User: The target is the toxin CcdB: MAQFDVYRLAGGQLVVDLQTDLIGIDASRVVAPLREAGRYAAFPGLTPQVEVDGTAWIVRVQELAAVPGTALRDKVTSLEAERDALKRALDILIDGL

The starting minibinder is: SRSEILDELVEKIAEEEGFREFVKIMFKLALFRGGSGELAMKALKILRNVDKYSREERIEIARELVAEMSDEDFEELVERFREYIRRLSQ

Here is the predicted structure of the unmutated complex.
């Protein structure tokens, strides 16, 4: 598993892994959910739009959660190309705190 | 020791804005450099409630959180926090 990989959870929900690979402990990882674009509220910069398999999604970075690493088995794609947008979204979240 | 270093920084850690910066650095290190997801989520929860802690609670929380960090990340936290303090005087 790598930072910015997208997984499908057992219930069908897509999440992006925001945790670095540099740690030696993978018992729990920080993820954000993907929601289909146009169906959910979007917030400039905080919920960047991405494409997964030709469909537009928003990453709801304000909805961070920790999941066990064992839940991250079904890799769908990587959002490494979107790392700058995802990092900016995290900065927006943190700055609002 | 970590305790001695924290004692040097305690006055700034006890201030709300200093505490906020201290915990923000921990969150970023846990997420991007080598912390655990559990530490990252603890830090986030604290940041979302930062205005609800007393001076004494902020010190106690800081001591508890740094105990969960690797030596490498603790050293980086201290370096970044000292840089933050220096910039306040500029």
């Amino acid at each position: 598993m790598a930072q910015f990989d997208v997984y499908r959870l057992a219930g069908g929900q897509l999440v992006v892994d925001l945790q670095t690979d540099l740690i030696g402990i993978d018992a729990s990882r920080v993820v954000a959910p993907l929601r289909e674009a146009g169906r959910y509220a979007a917030f400039p910069g905080l919920t960047p739009q991405v494409e997964v398999d030709g469909t537009a999604w928003i990453v709801r970075v304000q909805e961070l959660a920790a999941v066990p690493g064992t839940a991250l088995r079904d890799k769908v794609t990587s959002l490494e190309a979107e790392r700058d947008a995802l990092k900016r979204a995290l900065d927006i979240l943190i700055d609002g705190l | 020791s970590r305790s001695e270093i924290l004692d040097e920084l305690v006055e700034k850690i006890a201030e709300e804005e200093g505490f906020r910066e201290f915990v923000k650095i921990m969150f970023k290190l846990a997420l991007f450099r080598g912390g655990s997801g559990e530490l990252a989520m603890k830090a986030l929860k604290i940041l979302r409630n930062v205005d609800k802690y007393s001076r004494e609670e902020r010190i106690e929380i800081a001591r508890e959180l740094v105990a969960e960090m690797s030596d490498e990340d603790f050293e980086e936290l201290v370096e970044r926090f000292r840089e933050y303090i220096r910039r306040l005087s500029q």

Reply: All structures and effects discussed here are computed predictions, plausible but not verified by measurement.

User: The first design carries I5V in binder helix 1 and V78A in helix 5. Neither original residue keeps a contact with the target. Which binds more strongly, this variant or the starting design?

Reply: Neither; they are predicted to be equivalent. The smaller V5 and A78 also stay off the target, so the starting sequence remains the working design.

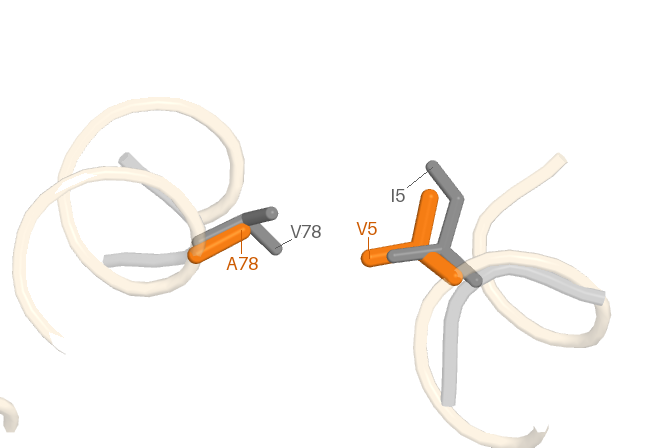
Binder mutations I5V and V78A, with old side chains gray and new ones orange; target residues, blue in close-ups, are too distant to appear here. Only one of the repeated predictions is pictured each time, with dashes for its possible hydrogen bonds; some don't hold up in repeat predictions, and the text doesn't count them.

User: Binder F32, in helix 2, rests against target K87 and L90, and its backbone hydrogen-bonds to target T20. True or false: F32L would cost some binding.

Reply: False; predicted binding is retained. L32 keeps the backbone bond but loses the packing against K87 and L90, which suggests that the aromatic ring is dispensable in this setting. With no gain, the mutation is not kept.

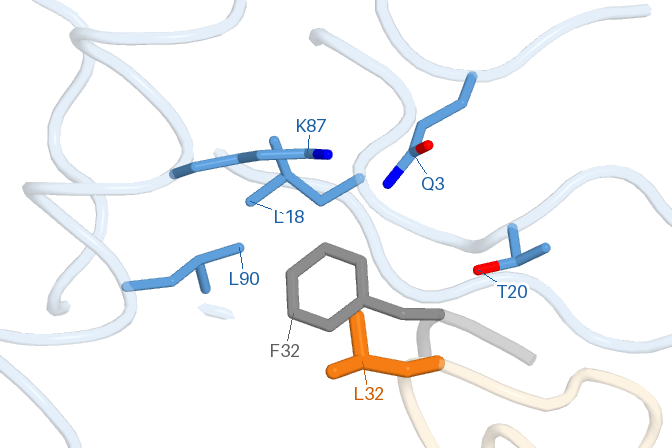
Binder mutation F32L, near target T20, K87 and L90.

User: Now the same F32L comes with L6F, at a helix 1 position with no lasting target contact. Would the pair help or hurt the interaction?

Reply: Neither, really, according to the predictions. F6 stays off the target, and L32 only grazes target T20. Leucine again seems tolerated at position 32, and the working design is unchanged.

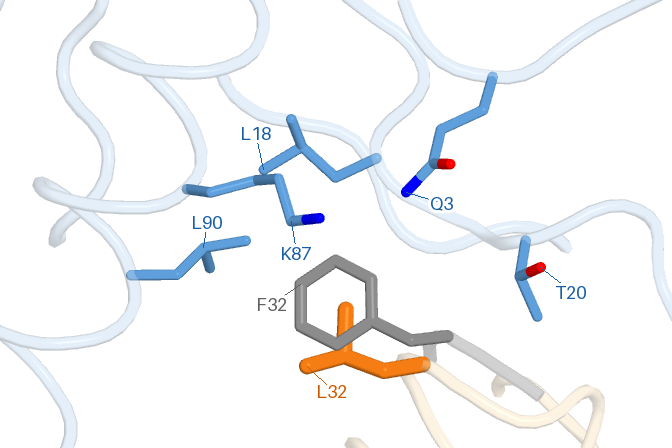
The F32L mutation of this pair, with target T20, K87 and L90.

User: F32I replaces that same phenylalanine, while E38L changes a helix 3 residue that just brushes target S28. Is this a stronger binder than the working design, or a weaker one?

Reply: A weaker one in the model, with no reliable bound arrangement from which to read contacts. Isoleucine branches close to the backbone and may suit this helix less well than leucine or phenylalanine, or losing the glutamate may matter. The two effects cannot be separated, and both mutations are dropped.

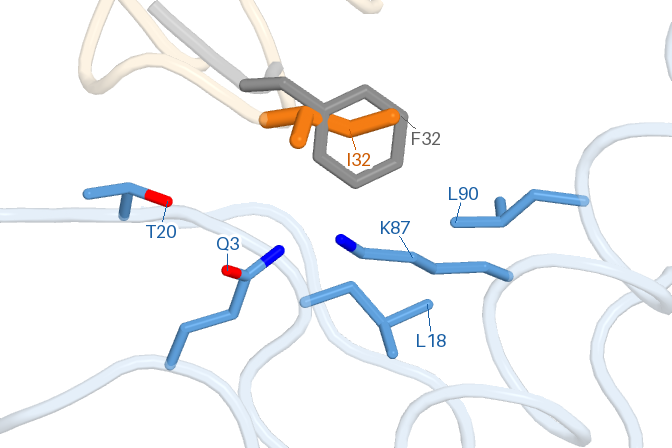
Binder mutation F32I, beside target T20, K87 and L90.

User: Binder K28 in helix 2 lies against target I94, and binder L44 in helix 3 against target L64. Could K28I with L44F boost affinity?

Reply: No, the pair is predicted to reduce binding sharply, and the binder's placement becomes uncertain. A rigid ring may crowd target L64, or isoleucine may fail to reproduce the packing of lysine's long, flexible chain. Either could be responsible, and neither is kept.

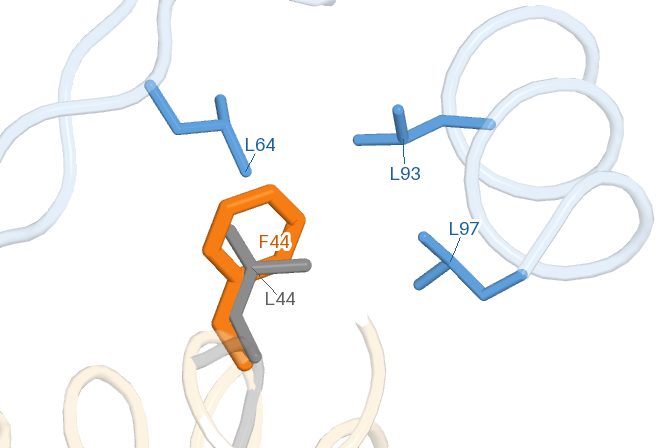
Binder mutation L44F, overlaid on the earlier design's pose, with target L64, L93 and L97.

User: Binder E4, in helix 1, has no stable contact with the target. How does E4A rank against the working design?

Reply: Their computed binding looks equivalent. A4 does not engage the target either, so this charge appears to matter little to the interface. The working design keeps E4.

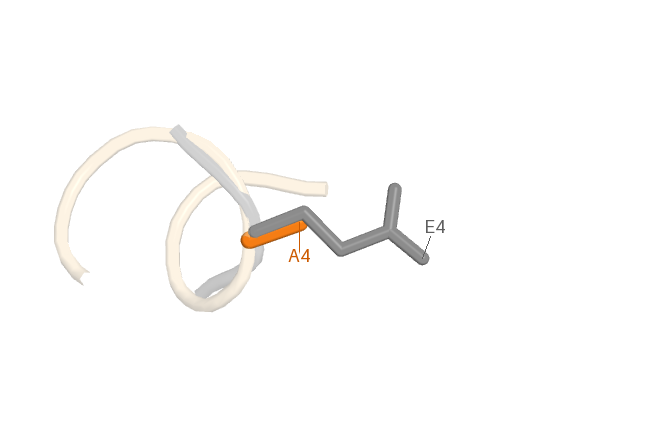
Binder mutation E4A, with the old binder overlaid on the new pose and no target residue in range.

User: In helix 3, binder G37 makes a backbone-to-backbone hydrogen bond with target S28, and binder A40 scarcely reaches target V30. True or false: G37A with A40I would cost some binding.

Reply: False; the predicted gain is large. A37 now sits against target S28 and R29, and I40 against target Q19 and V30. The added nonpolar bulk probably fills space along the target's strand, and alanine may also steady the helix better than glycine, though this design cannot divide the credit.

Some contacts disappear: binder A30 loses its backbone bond to target Q19, and binder L31 loses both its packing against Q19 and its backbone bond with target T20. The new fit apparently outweighs those losses, and this becomes the working design.

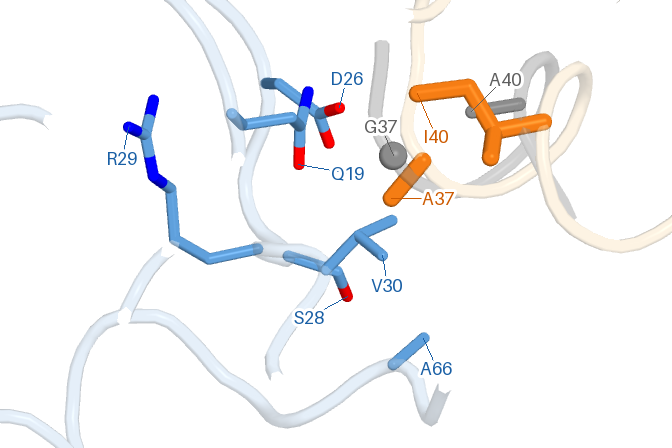
Binder mutations G37A and A40I, with target Q19, S28, R29 and V30.

User: Binder G35, in the loop before helix 3, hydrogen-bonds through its backbone to target Q19, and I40 touches target Q19 and V30. Would G35D with I40Y help or hurt?

Reply: Hurt, and badly, the model predicts. It finds no dependable way to seat the binder. Tyrosine may be too large for the space isoleucine fills, and aspartate may strain a loop that relies on glycine's flexibility. The cause is unresolved, and G35 and I40 stay.

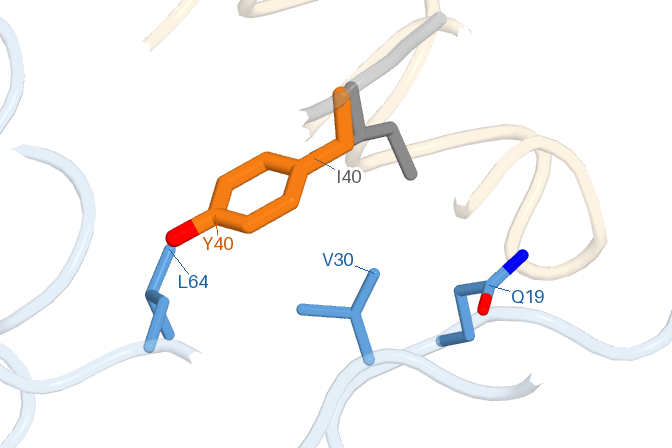
Binder mutation I40Y, overlaid on the earlier design's pose, with target Q19, V30 and L64.

User: Binder A37 meets target S28 and R29, while M41, a turn further along helix 3, meets target V30, L64 and A65. Which better describes A37E with M41A, stronger or weaker than the working design?

Reply: Much weaker, by prediction, and too uncertain in position to assign contacts. Alanine presumably gives up most of methionine's hydrophobic packing. Glutamate might also fit poorly at position 37, despite the positive charge of target R29 nearby. Neither mutation is carried forward.

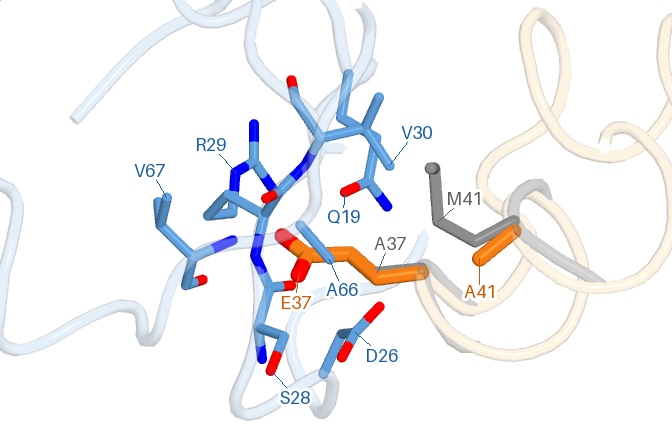
Binder mutations A37E and M41A, overlaid on the earlier design's pose, with target S28, R29, V30 and A66.

User: Binder L29, in helix 2, makes no consistent contact with the target. Could L29A boost affinity?

Reply: Yes, it is predicted to boost binding. A29 does not engage the target either, but its neighbors change: binder L31 gains packing against target I94, and binder F32 against target K87, while binder I40 loses its contact with target Q19. The smaller side chain may let helix 2 settle differently against the target's helix, although that explanation is indirect. L29A joins G37A and A40I in the working design.

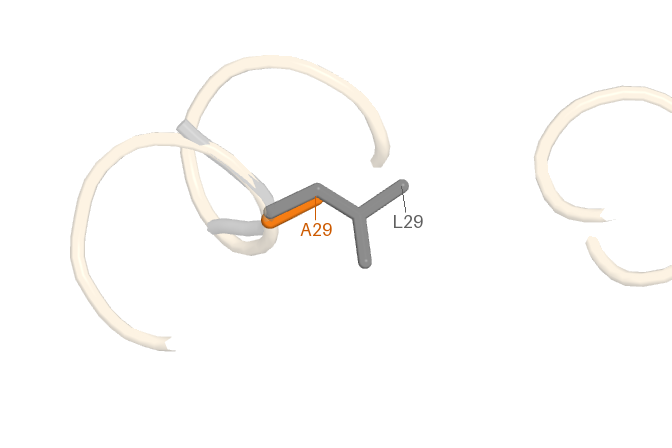
Binder mutation L29A, with no target residue near enough to draw.

User: I5V now comes alone, with binder I5 still making no regular target contact. Which binds more strongly, the variant or the working design?

Reply: Neither; the model rates them about equal. V5 also stays clear of the target, consistent with the earlier pair, and I5 is retained.

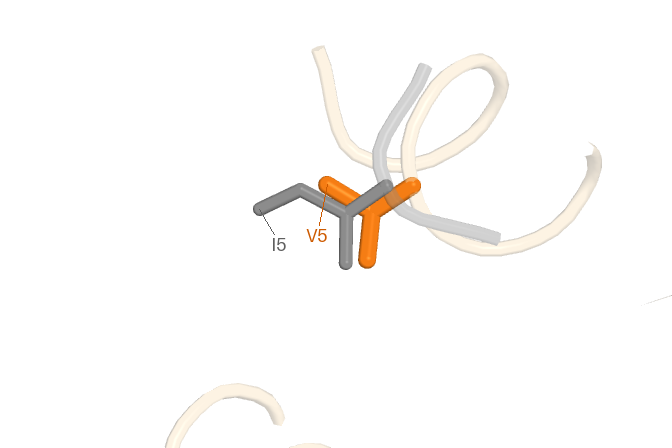
Binder mutation I5V, with no target residue in range.

User: In the working design, binder M41 nestles against target L64 and A65. True or false: M41W would cost some binding.

Reply: True, and the predicted loss is large. No trustworthy bound arrangement emerges. Since this mutation comes alone, it shows that hydrophobic character is not enough here: tryptophan's broad, rigid rings probably cannot fit where the slender methionine does. M41 stays.

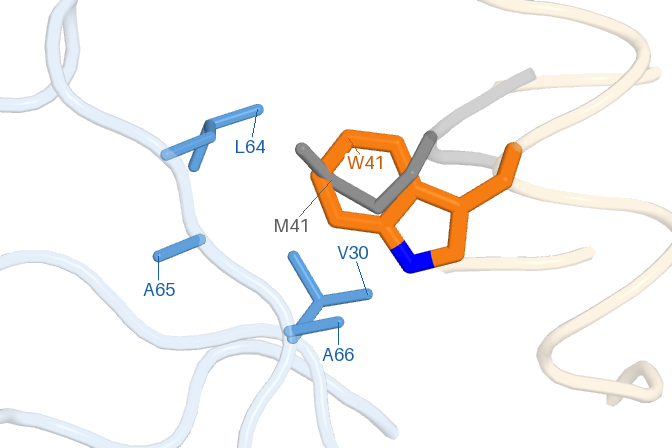
Binder mutation M41W, with target V30, L64, A65 and A66.

User: Binder F81, in helix 5, has no sustained contact with the target. Would F81Y help or hurt?

Reply: Neither, really; expected binding stays level. Y81 remains off the interface. Binder K24 picks up packing against target I94, but that brings no clear advantage, and the mutation is not adopted.

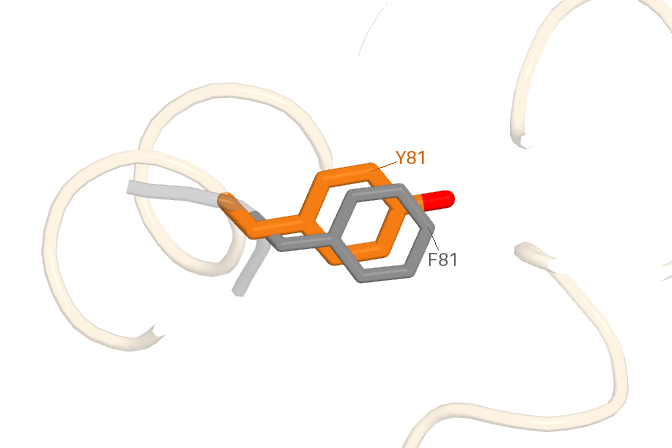
Binder mutation F81Y, with no target residue close enough to show.

User: V78A now comes alone, again at a helix 5 position that does not hold on to the target. Is this a stronger binder or a weaker one?

Reply: Neither; it is predicted to bind equivalently. A78 forms no lasting contact, so trimming this side chain seems to leave the interface undisturbed. The working design keeps V78.

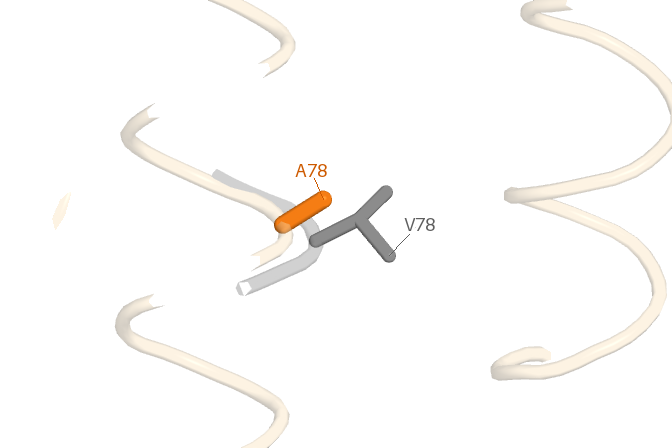
Binder mutation V78A, with no target residue nearby.

User: Binder I40 lies against target V30. Could I40T boost affinity?

Reply: No, it is expected to reduce binding greatly, even though T40 still touches V30. Helix 2 contacts also change. Binder F27, L31 and F32 lose their packing against target L97, I94 and K87, respectively. Meanwhile binder K24 gains target I94, binder F27 gains target L64, and binder A30 regains its backbone bond to target Q19.

Threonine is branched like isoleucine but smaller and polar, so it probably covers V30 less well and puts a hydroxyl against a nonpolar surface. Keeping a contact does not mean keeping its value. I40 stays.

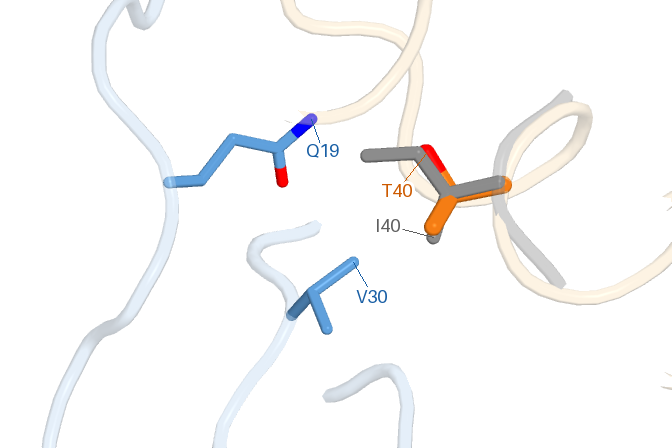
Binder mutation I40T, with target Q19 and V30.

User: M41E replaces the binder methionine that touches target L64 and A65. How does it rank against the working design?

Reply: The working design is predicted to bind far more strongly, and the variant cannot be placed with confidence. Burying a charge against this nonpolar patch is probably costly. Taken with M41W, this suggests that position 41 needs both a suitable shape and a nonpolar side chain. The mutation is dropped.

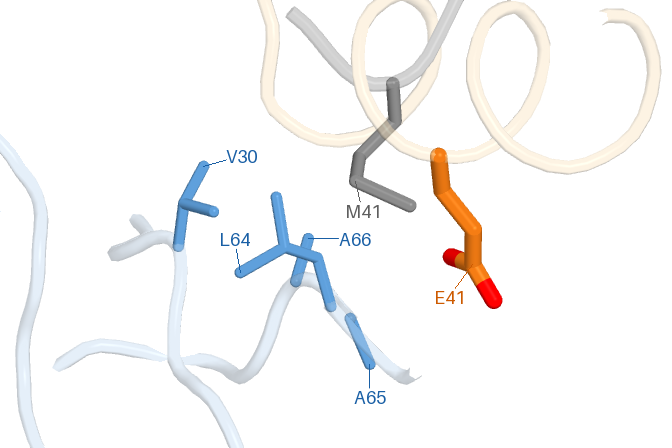
Binder mutation M41E, with target V30, L64, A65 and A66.

User: Which design is best overall?

Reply: The one carrying L29A, G37A and A40I. It is predicted to bind far better than the start, with a confidently modelled interface: SRSEILDELVEKIAEEEGFREFVKIMFKAALFRGGSAELIMKALKILRNVDKYSREERIEIARELVAEMSDEDFEELVERFREYIRRLSQ

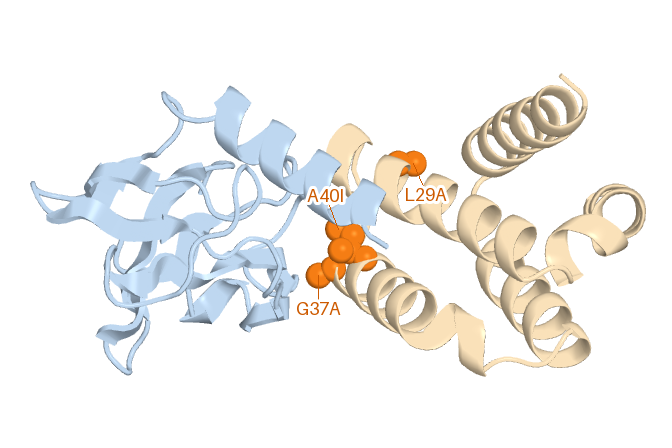
The whole final complex, with the target pale blue, the binder pale orange and the side chains that differ from the start as orange spheres.

User: What does this target want from a binder?

Reply: The predictions favor closely fitted, largely nonpolar packing from two helices. On binder helix 2, F27, K28, L31 and F32 together cover target K87, L90, I94 and L97, while binder K24 hydrogen-bonds to the backbone of I94 and L97. Leucine can replace F32 in the starting design, and alanine is preferred to leucine at position 29, apparently through its effect on neighbors.

On helix 3, the favored arrangement has a small alanine at 37 against target S28 and R29, an aliphatic isoleucine at 40 against target V30, and a flexible methionine at 41 against target L64 and A65. Binder L44 and L47 extend that surface to target L97. Hydrogen bonds link the backbone of binder G35 to target Q19, and binder R48 to the backbone of target Q62.

The clearest things to avoid are polar threonine at 40 and bulky tryptophan or charged glutamate at 41. The predictions also disfavor F32I with E38L, K28I with L44F, G35D with I40Y, and A37E with M41A, though only as pairs. The mutations in helices 1 and 5, away from the interface, make little predicted difference.